Side-chain changes in a minibinder against a SET domain methyltransferase

A surface built largely from loops asks a binder to cover nonpolar side chains while also satisfying the charges and exposed backbone between them. Here that surface belongs to a SET domain-containing protein-lysine N-methyltransferase, and a 71-residue minibinder meets it mainly through its third helix. All structures and binding effects described here are computed, not measured.

Target: MYRIEDQVYAKETGHYGKSLFAKKSFKKDELVFVAFGPIVNQATKYTIPIDYQLKIDPTRPEGNLCKYICHSCEPNLGIRERTLFVAFKDIEKDEEVTVDYAMLGYEYGNELSGEERICHCGRESCRGKLGCYKELLQNLREKYRGYISDYLLKI

Starting binder: MIDYERIARELRKFIRDKYRKGEYNSRAFQKFVKKLAKENGIDTSTEEARLEFLNEVYRVRYEVLAELLSE

Predicted complex (target, then binder):
């Protein structure tokens, strides 16, 4: 049976808490994990959007390891079918798995302070802030084609 | 009273049938969920009732996908 714990693991990364890491290698487009948790209508810094007014709260007991997914401006995961996190590029075993939050959420409300919106991913193409779809530039929307949660595309 | 056992049965059948034909996708799923919601009066219910319905729907979806991904 599929289990998220057979695909990824959480590890403490010091300054920013836990992140998710690949438990095996994945090829581009391969399913890495399925996000799960109670469906709620209020955003927090941990919720994963699945529609404009609907989020997964993965911090509840029914939630899974998806609560540890972190943002990167150079992600190796993309989104399919709202909750499926697939490899955006080839991933090696023990590599950190990340998503660009702009693939998931339209915009931030009060759930994040200005300080919490600062991105510390450290990548050469870092945009300095956590992403949202509203501010995602056309060239990145084209780069991420097929990997952006479909409620953002008016499907 | 909403018959969640019937909803779960219909949802499992839908997902399994579509998945095995290579036709399962987010659009098909959302369309079917909208149909179930309308048939069960969810469109005119409270936000709490709507969230309860969606929680059950996504729990069943997760369980079925986990089974199918293991085949």
């Amino acid at each position: 049976m599929y289990r998220i714990e057979d695909q990824v693991y959480a590890k403490e990364t010091g300054h920013y808490g836990k992140s998710l890491f690949a438990k095996k290698s994945f090829k581009k487009d391969e399913l890495v994990f399925v996000a799960f948790g109670p469906i709620v209508n209020q955003a927090t810094k941990y919720t994963i959007p699945i529609d404009y007014q609907l989020k997964i709260d993965p911090t509840r007991p029914e939630g899974n390891l998806c609560k540890y997914i972190c943002h990167s401006c150079e992600p190796n995961l993309g989104i399919r079918e709202r909750t499926l996190f697939v490899a955006f590029k080839d991933i090696e075993k023990d590599e950190e798995v990340t998503v660009d939050y702009a693939m998931l959420g339209y915009e931030y409300g009060n759930e994040l302070s200005g300080e919490e919106r600062i991105c510390h991913c450290g990548r050469e193409s870092c945009r300095g802030k956590l992403g949202c779809y509203k501010e995602l530039l056309q060239n990145l929307r084209e780069k991420y084609r097929g990997y952006i949660s479909d409620y953002l595309l008016k499907i | 009273m909403i018959d969640y056992e019937r909803i779960a049965r219909e949802l499992r059948k839908f997902i399994r049938d579509k998945y095995r034909k290579g036709e399962y996708n987010s659009r098909a799923f959302q369309k079917f969920v909208k149909k179930l919601a309308k048939e069960n009066g969810i469109d005119t219910s409270t936000e709490e009732a709507r969230l309860e319905f969606l929680n059950e729907v996504y729990r069943v979806r997760y369980e079925v996908l986990a089974e199918l991904l293991s085949e």

Mutations are always in the binder. Each variant is compared with the baseline, the best design up to that point.

Our model suggests that glutamine 30 to methionine with asparagine 55 to proline greatly hinders recognition. No reliable pose emerges. In the baseline, Gln30 rests on target Arg82, while Asn55 touches target Pro38 and hydrogen-bonds to the backbone of Ile39. Proline cannot donate that bond and may distort helix 3.

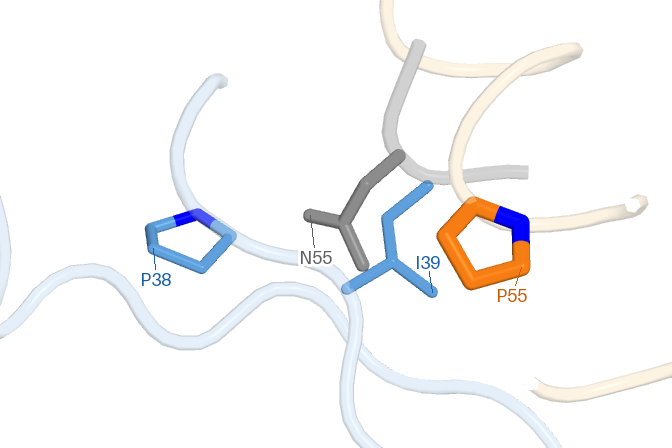
Asparagine 55 to proline beside target Pro38 and Ile39, with the old side chain gray, the new one orange and target residues blue. These views use one predicted model apiece and draw its polar contacts as dashes; the text counts only contacts that most of the models share.

With asparagine 55 to arginine and leucine 69 to histidine, the predicted interaction suffers. The binder sits differently, and Arg55 reaches target Asn41 and Leu54 instead of the Ile39 backbone. His69 gives up leucine's nonpolar contact with target Tyr2 and Leu31.

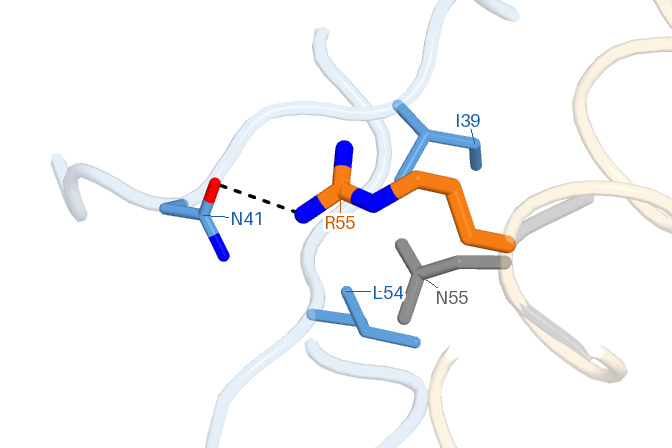
Asparagine 55 to arginine near target Ile39, Asn41 and Leu54, with the old binder superimposed on the new pose.

Asparagine 55 to glycine with alanine 66 to glutamine has a predicted consequence for complex formation: a loss. Gln66 packs against target Met1 and Tyr2 and bonds to the Tyr2 backbone, but Gly55 only grazes target Ile39. Losing the asparagine's hydrogen bond, perhaps with some helix stability, may outweigh the additions.

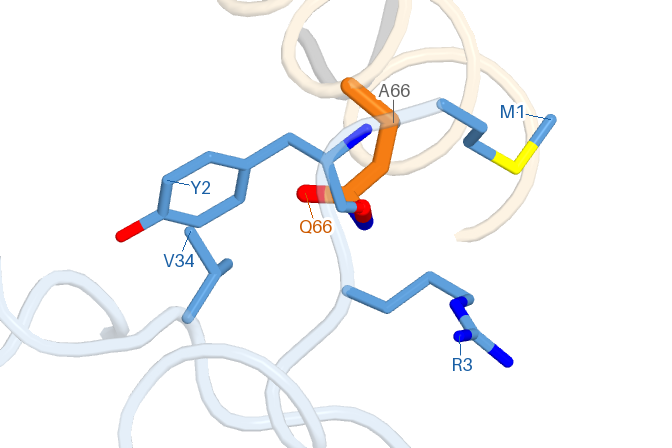
Alanine 66 to glutamine near target Met1, Tyr2, Arg3 and Val34.

Compared with the baseline, the binder carrying serine 26 to glycine and tyrosine 62 to isoleucine shows a large loss of predicted affinity. Gly26 forfeits a hydrogen bond to target Asp150. The smaller Ile62 keeps target Phe36 but no longer reaches Val34, and binder Arg59 also leaves Phe36, suggesting that this nonpolar patch is less well covered.

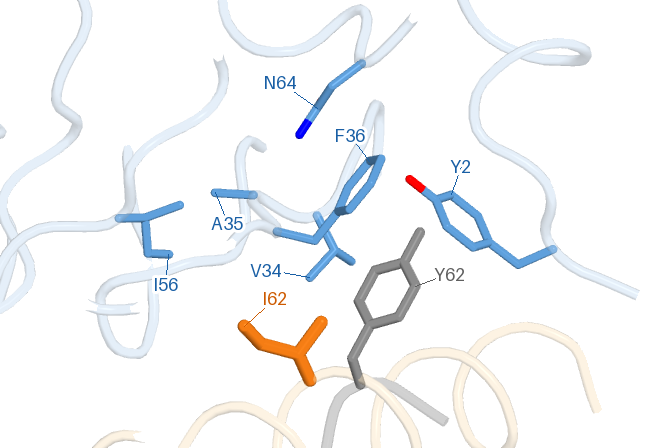
Tyrosine 62 to isoleucine near target Val34, Phe36 and Asn64.

The variant with glutamine 30 to tyrosine and asparagine 55 to isoleucine probably binds much less strongly. The model cannot place it with confidence, so the cause is uncertain, although isoleucine has no side-chain donor for the target's Ile39 backbone.

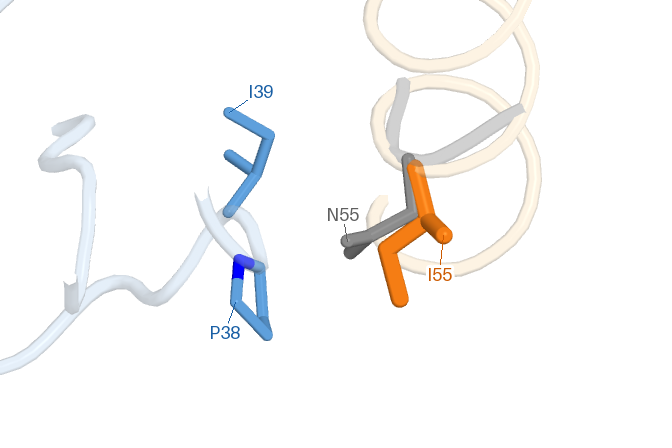
Asparagine 55 to isoleucine beside target Pro38 and Ile39, with the variant superimposed on the earlier pose.

Consider tyrosine 24 to leucine with glutamate 47 to isoleucine, which is predicted to improve binding. Position 24 only brushes target Glu81 either way. Ile47 trades a hydrogen bond to target Asn41 for packing against Asn41, Gln53 and Leu54, while binder Glu48 takes over the bond and binder Leu51 reaches target Ile39. Added packing with the polar contact preserved is a plausible explanation. Both mutations enter the baseline.

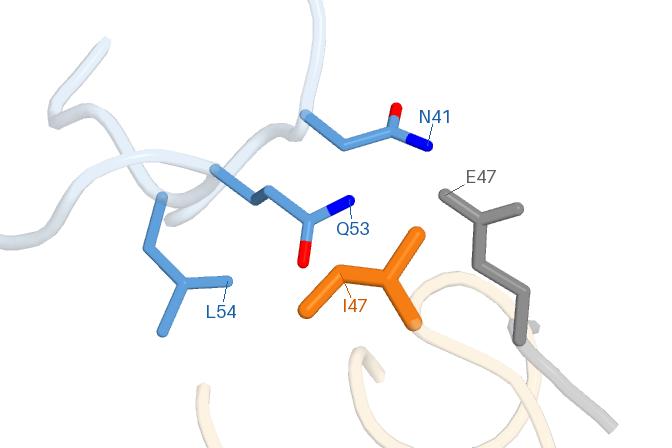
Glutamate 47 to isoleucine near target Asn41, Gln53 and Leu54.

The model indicates that returning isoleucine 47 to glutamate, along with asparagine 55 to lysine, severely hinders recognition. The pose shifts, and Glu47 replaces the isoleucine's packing with a hydrogen bond to target Gln53. Lys55 still touches target Ile39 but bonds to Asn41 instead of the backbone.

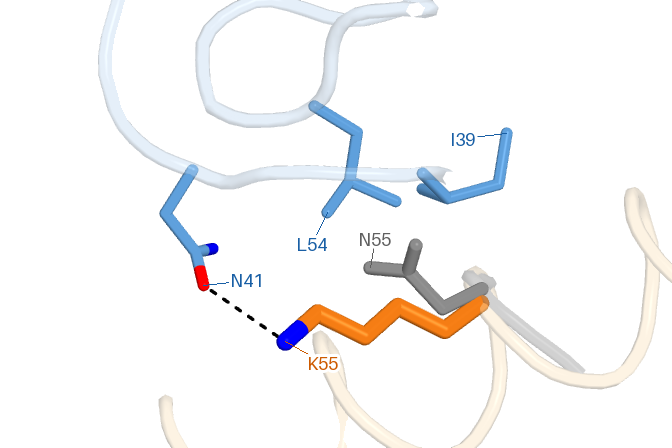
Asparagine 55 to lysine near target Ile39, Asn41 and Leu54, with the old binder superimposed on the new pose.

When lysine 31 to glutamate accompanies asparagine 55 to lysine, the computed interaction suffers greatly. Position 31 has no stable target contact in either form, which points toward position 55 without isolating it. Lysine again lacks the backbone bond, and binder Tyr58 and Arg59 lose contact with target Ile39 and Phe36, respectively.

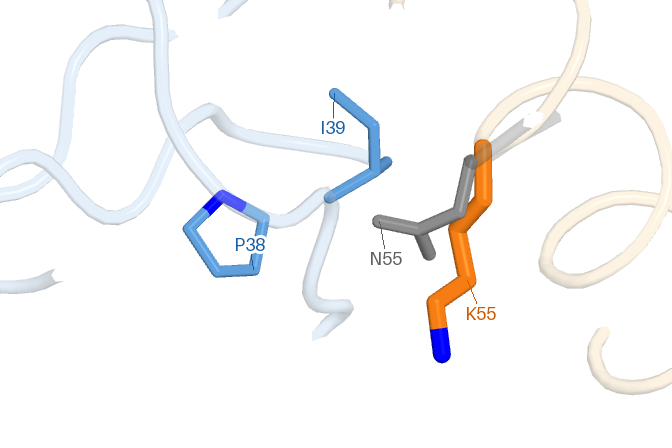
Asparagine 55 to lysine beside target Pro38 and Ile39.

For asparagine 55 to lysine with arginine 61 to lysine, the modelled effect on complex formation is a large loss. The bond to the target's Ile39 backbone is again absent. Lys61 keeps a hydrogen bond to the backbone of target Glu81 and forms a salt bridge with its side chain, but misses Thr83, which arginine's broader guanidinium group reaches.

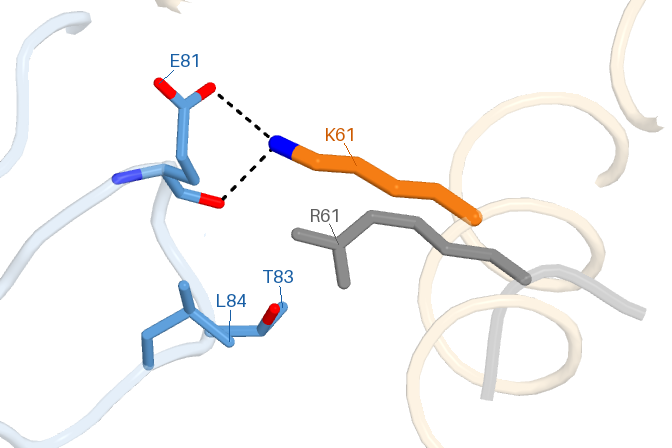
Arginine 61 to lysine near target Glu81, Thr83 and Leu84.

Relative to the baseline, leucine 54 to tyrosine with leucine 69 to glutamate lowers predicted affinity. Tyr54 still rests on the target's Leu54, but binder Ile47 loses that residue and Gln53. Glu69 retains target Tyr2 and loses Leu31, consistent with a carboxylate suiting this nonpolar spot poorly.

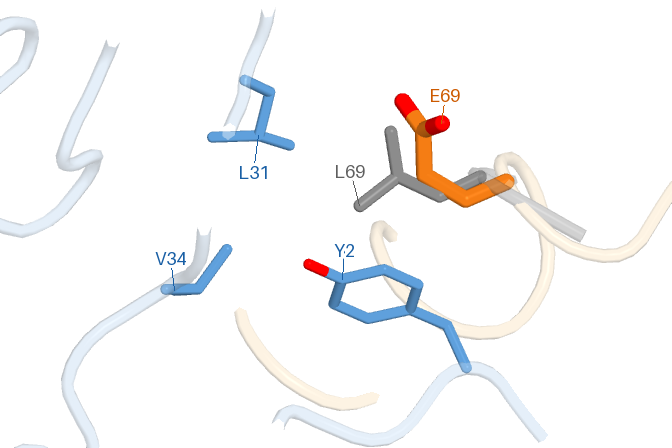
Leucine 69 to glutamate near target Tyr2, Leu31 and Val34.

The variant with glutamate 48 to alanine and asparagine 55 to alanine is expected to bind far less strongly. Its pose is unresolved. Methyl groups cannot reproduce the original hydrogen bonds to target Asn41 and the Ile39 backbone, so this loop may be left without polar anchors.

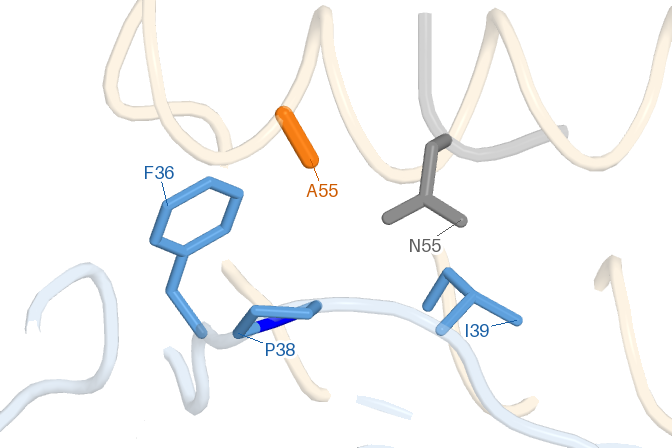
Asparagine 55 to alanine near target Phe36, Pro38 and Ile39, with the variant superimposed on the earlier pose.

Take isoleucine 47 to glutamate with tyrosine 62 to proline, which greatly worsens modelled binding. No dependable pose is found. The mutations remove the isoleucine and a ring that covers target Val34 and Phe36 and hydrogen-bonds to Asn64. Proline may also kink the helix.

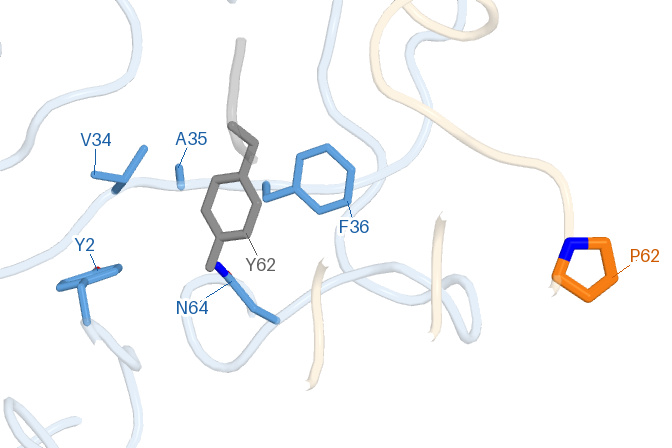
Tyrosine 62 to proline near target Val34, Phe36 and Asn64, with the variant superimposed on the earlier pose.

Our model suggests that serine 26 to glycine with alanine 66 to methionine enhances recognition. Where alanine only grazes the target, the long, flexible Met66 packs against target Tyr2 and Val34. Gly26 drops the bond to target Asp150, but binder Arg27 gains target Ile155, and binder Arg50 engages target Asp51 and Gln53. Gly26 is thus tolerated here, hinting that Ile62 contributed to the earlier loss. Both mutations join the baseline.

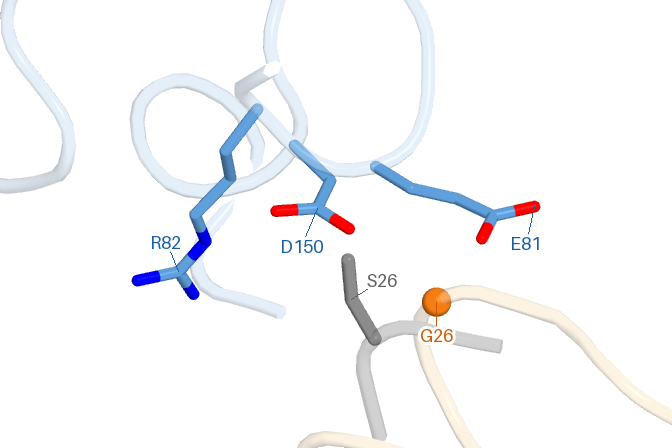
Serine 26 to glycine near target Glu81, Arg82 and Asp150.

With arginine 50 to lysine and arginine 61 to glutamine, the predicted interaction suffers. Lys50 preserves the salt bridge to target Asp51 but not the hydrogen bond to Gln53. Neutral Gln61 bonds to target Glu81, yet lacks the salt bridge and the link to Thr83. Each arginine appears useful for spanning neighboring polar groups.

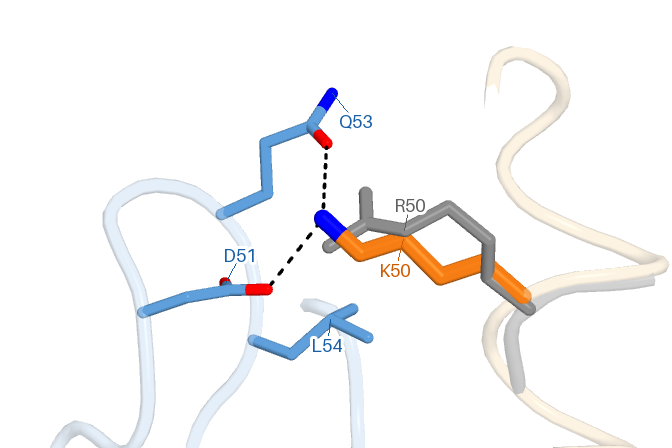
Arginine 50 to lysine near target Asp51, Gln53 and Leu54.

Tyrosine 58 to asparagine with leucine 69 to arginine brings a large predicted loss in complex formation. Asn58 keeps target Ile39, touches Phe36 and bonds to the Gly37 backbone, but abandons Ile50 and Thr83. Arg69 maintains leucine's contacts while placing a charge beside them. Binder Arg50 also loses its polar partners, so the cost may be spread along the helix.

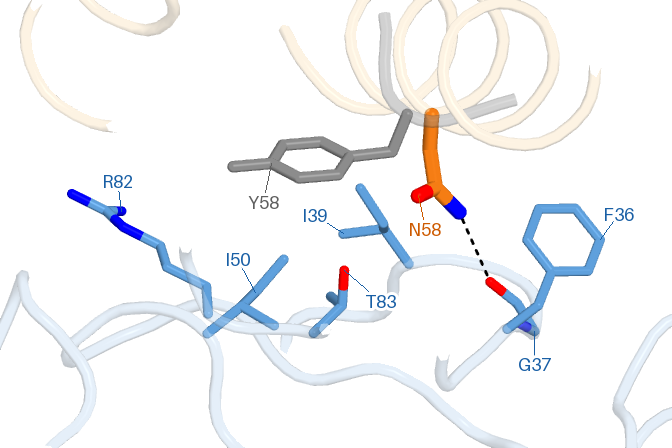
Tyrosine 58 to asparagine near target Phe36, Gly37, Ile39, Ile50 and Thr83.

Against the baseline, the binder carrying arginine 61 to methionine and leucine 65 to isoleucine shows a large drop in computed affinity. Met61 only skims target Glu81, Thr83 and Leu84, with none of arginine's polar bonds. Ile65 gains target Val34, but binder Ser70 releases target Met1 and Tyr2. The extra nonpolar contact apparently cannot compensate.

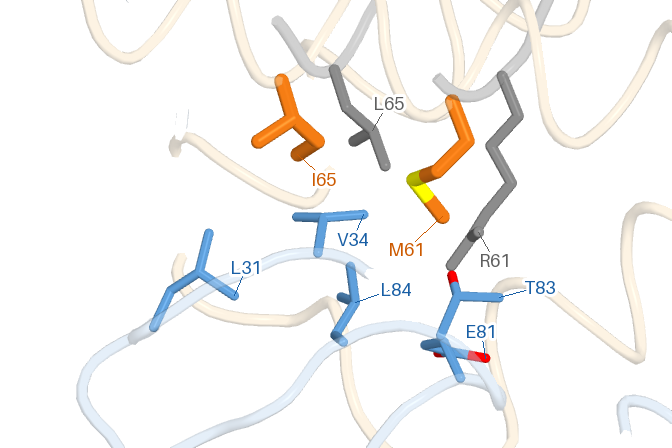
Arginine 61 to methionine and leucine 65 to isoleucine near target Leu31, Val34, Glu81, Thr83 and Leu84.

The best design carries tyrosine 24 to leucine, serine 26 to glycine, glutamate 47 to isoleucine and alanine 66 to methionine. It has a confidently modelled interface and is predicted to bind far better than the starting binder.

Final binder: MIDYERIARELRKFIRDKYRKGELNGRAFQKFVKKLAKENGIDTSTIEARLEFLNEVYRVRYEVLMELLSE

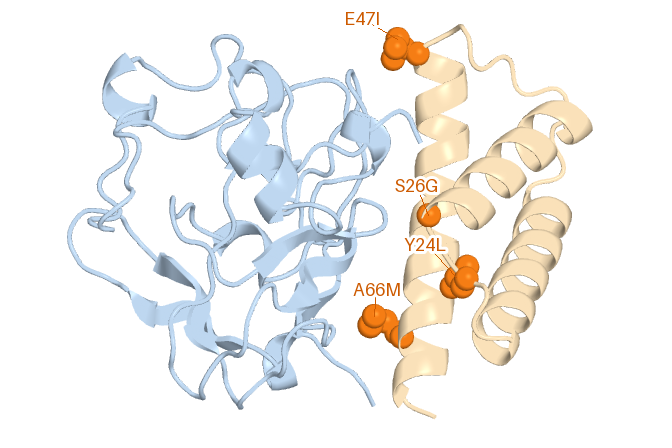
The final complex, with the target pale blue, the binder pale orange and side chains that differ from the start as orange spheres.

Because mutations come in pairs, preferences at single positions remain inferences. The predictions favor a binder whose third helix alternates nonpolar packing with well-placed hydrogen bonds. Asn55 offers a short amide to the target's Ile39 backbone, and every variant replacing it fares worse. Arginine suits position 61, linking target Glu81 and Thr83, and position 50, linking target Asp51 and Gln53. Tyrosines at 58 and 62 cover the target's Ile39, Ile50, Val34 and Phe36. Nonpolar side chains are favored toward both ends: Ile47 against target Asn41 and Gln53, and Met66 and Leu69 around target Tyr2. The models argue against proline within this helix, smaller replacements for these tyrosines, polar or charged residues at 69, and exchanging the asparagine's backbone bond for bulk or charge.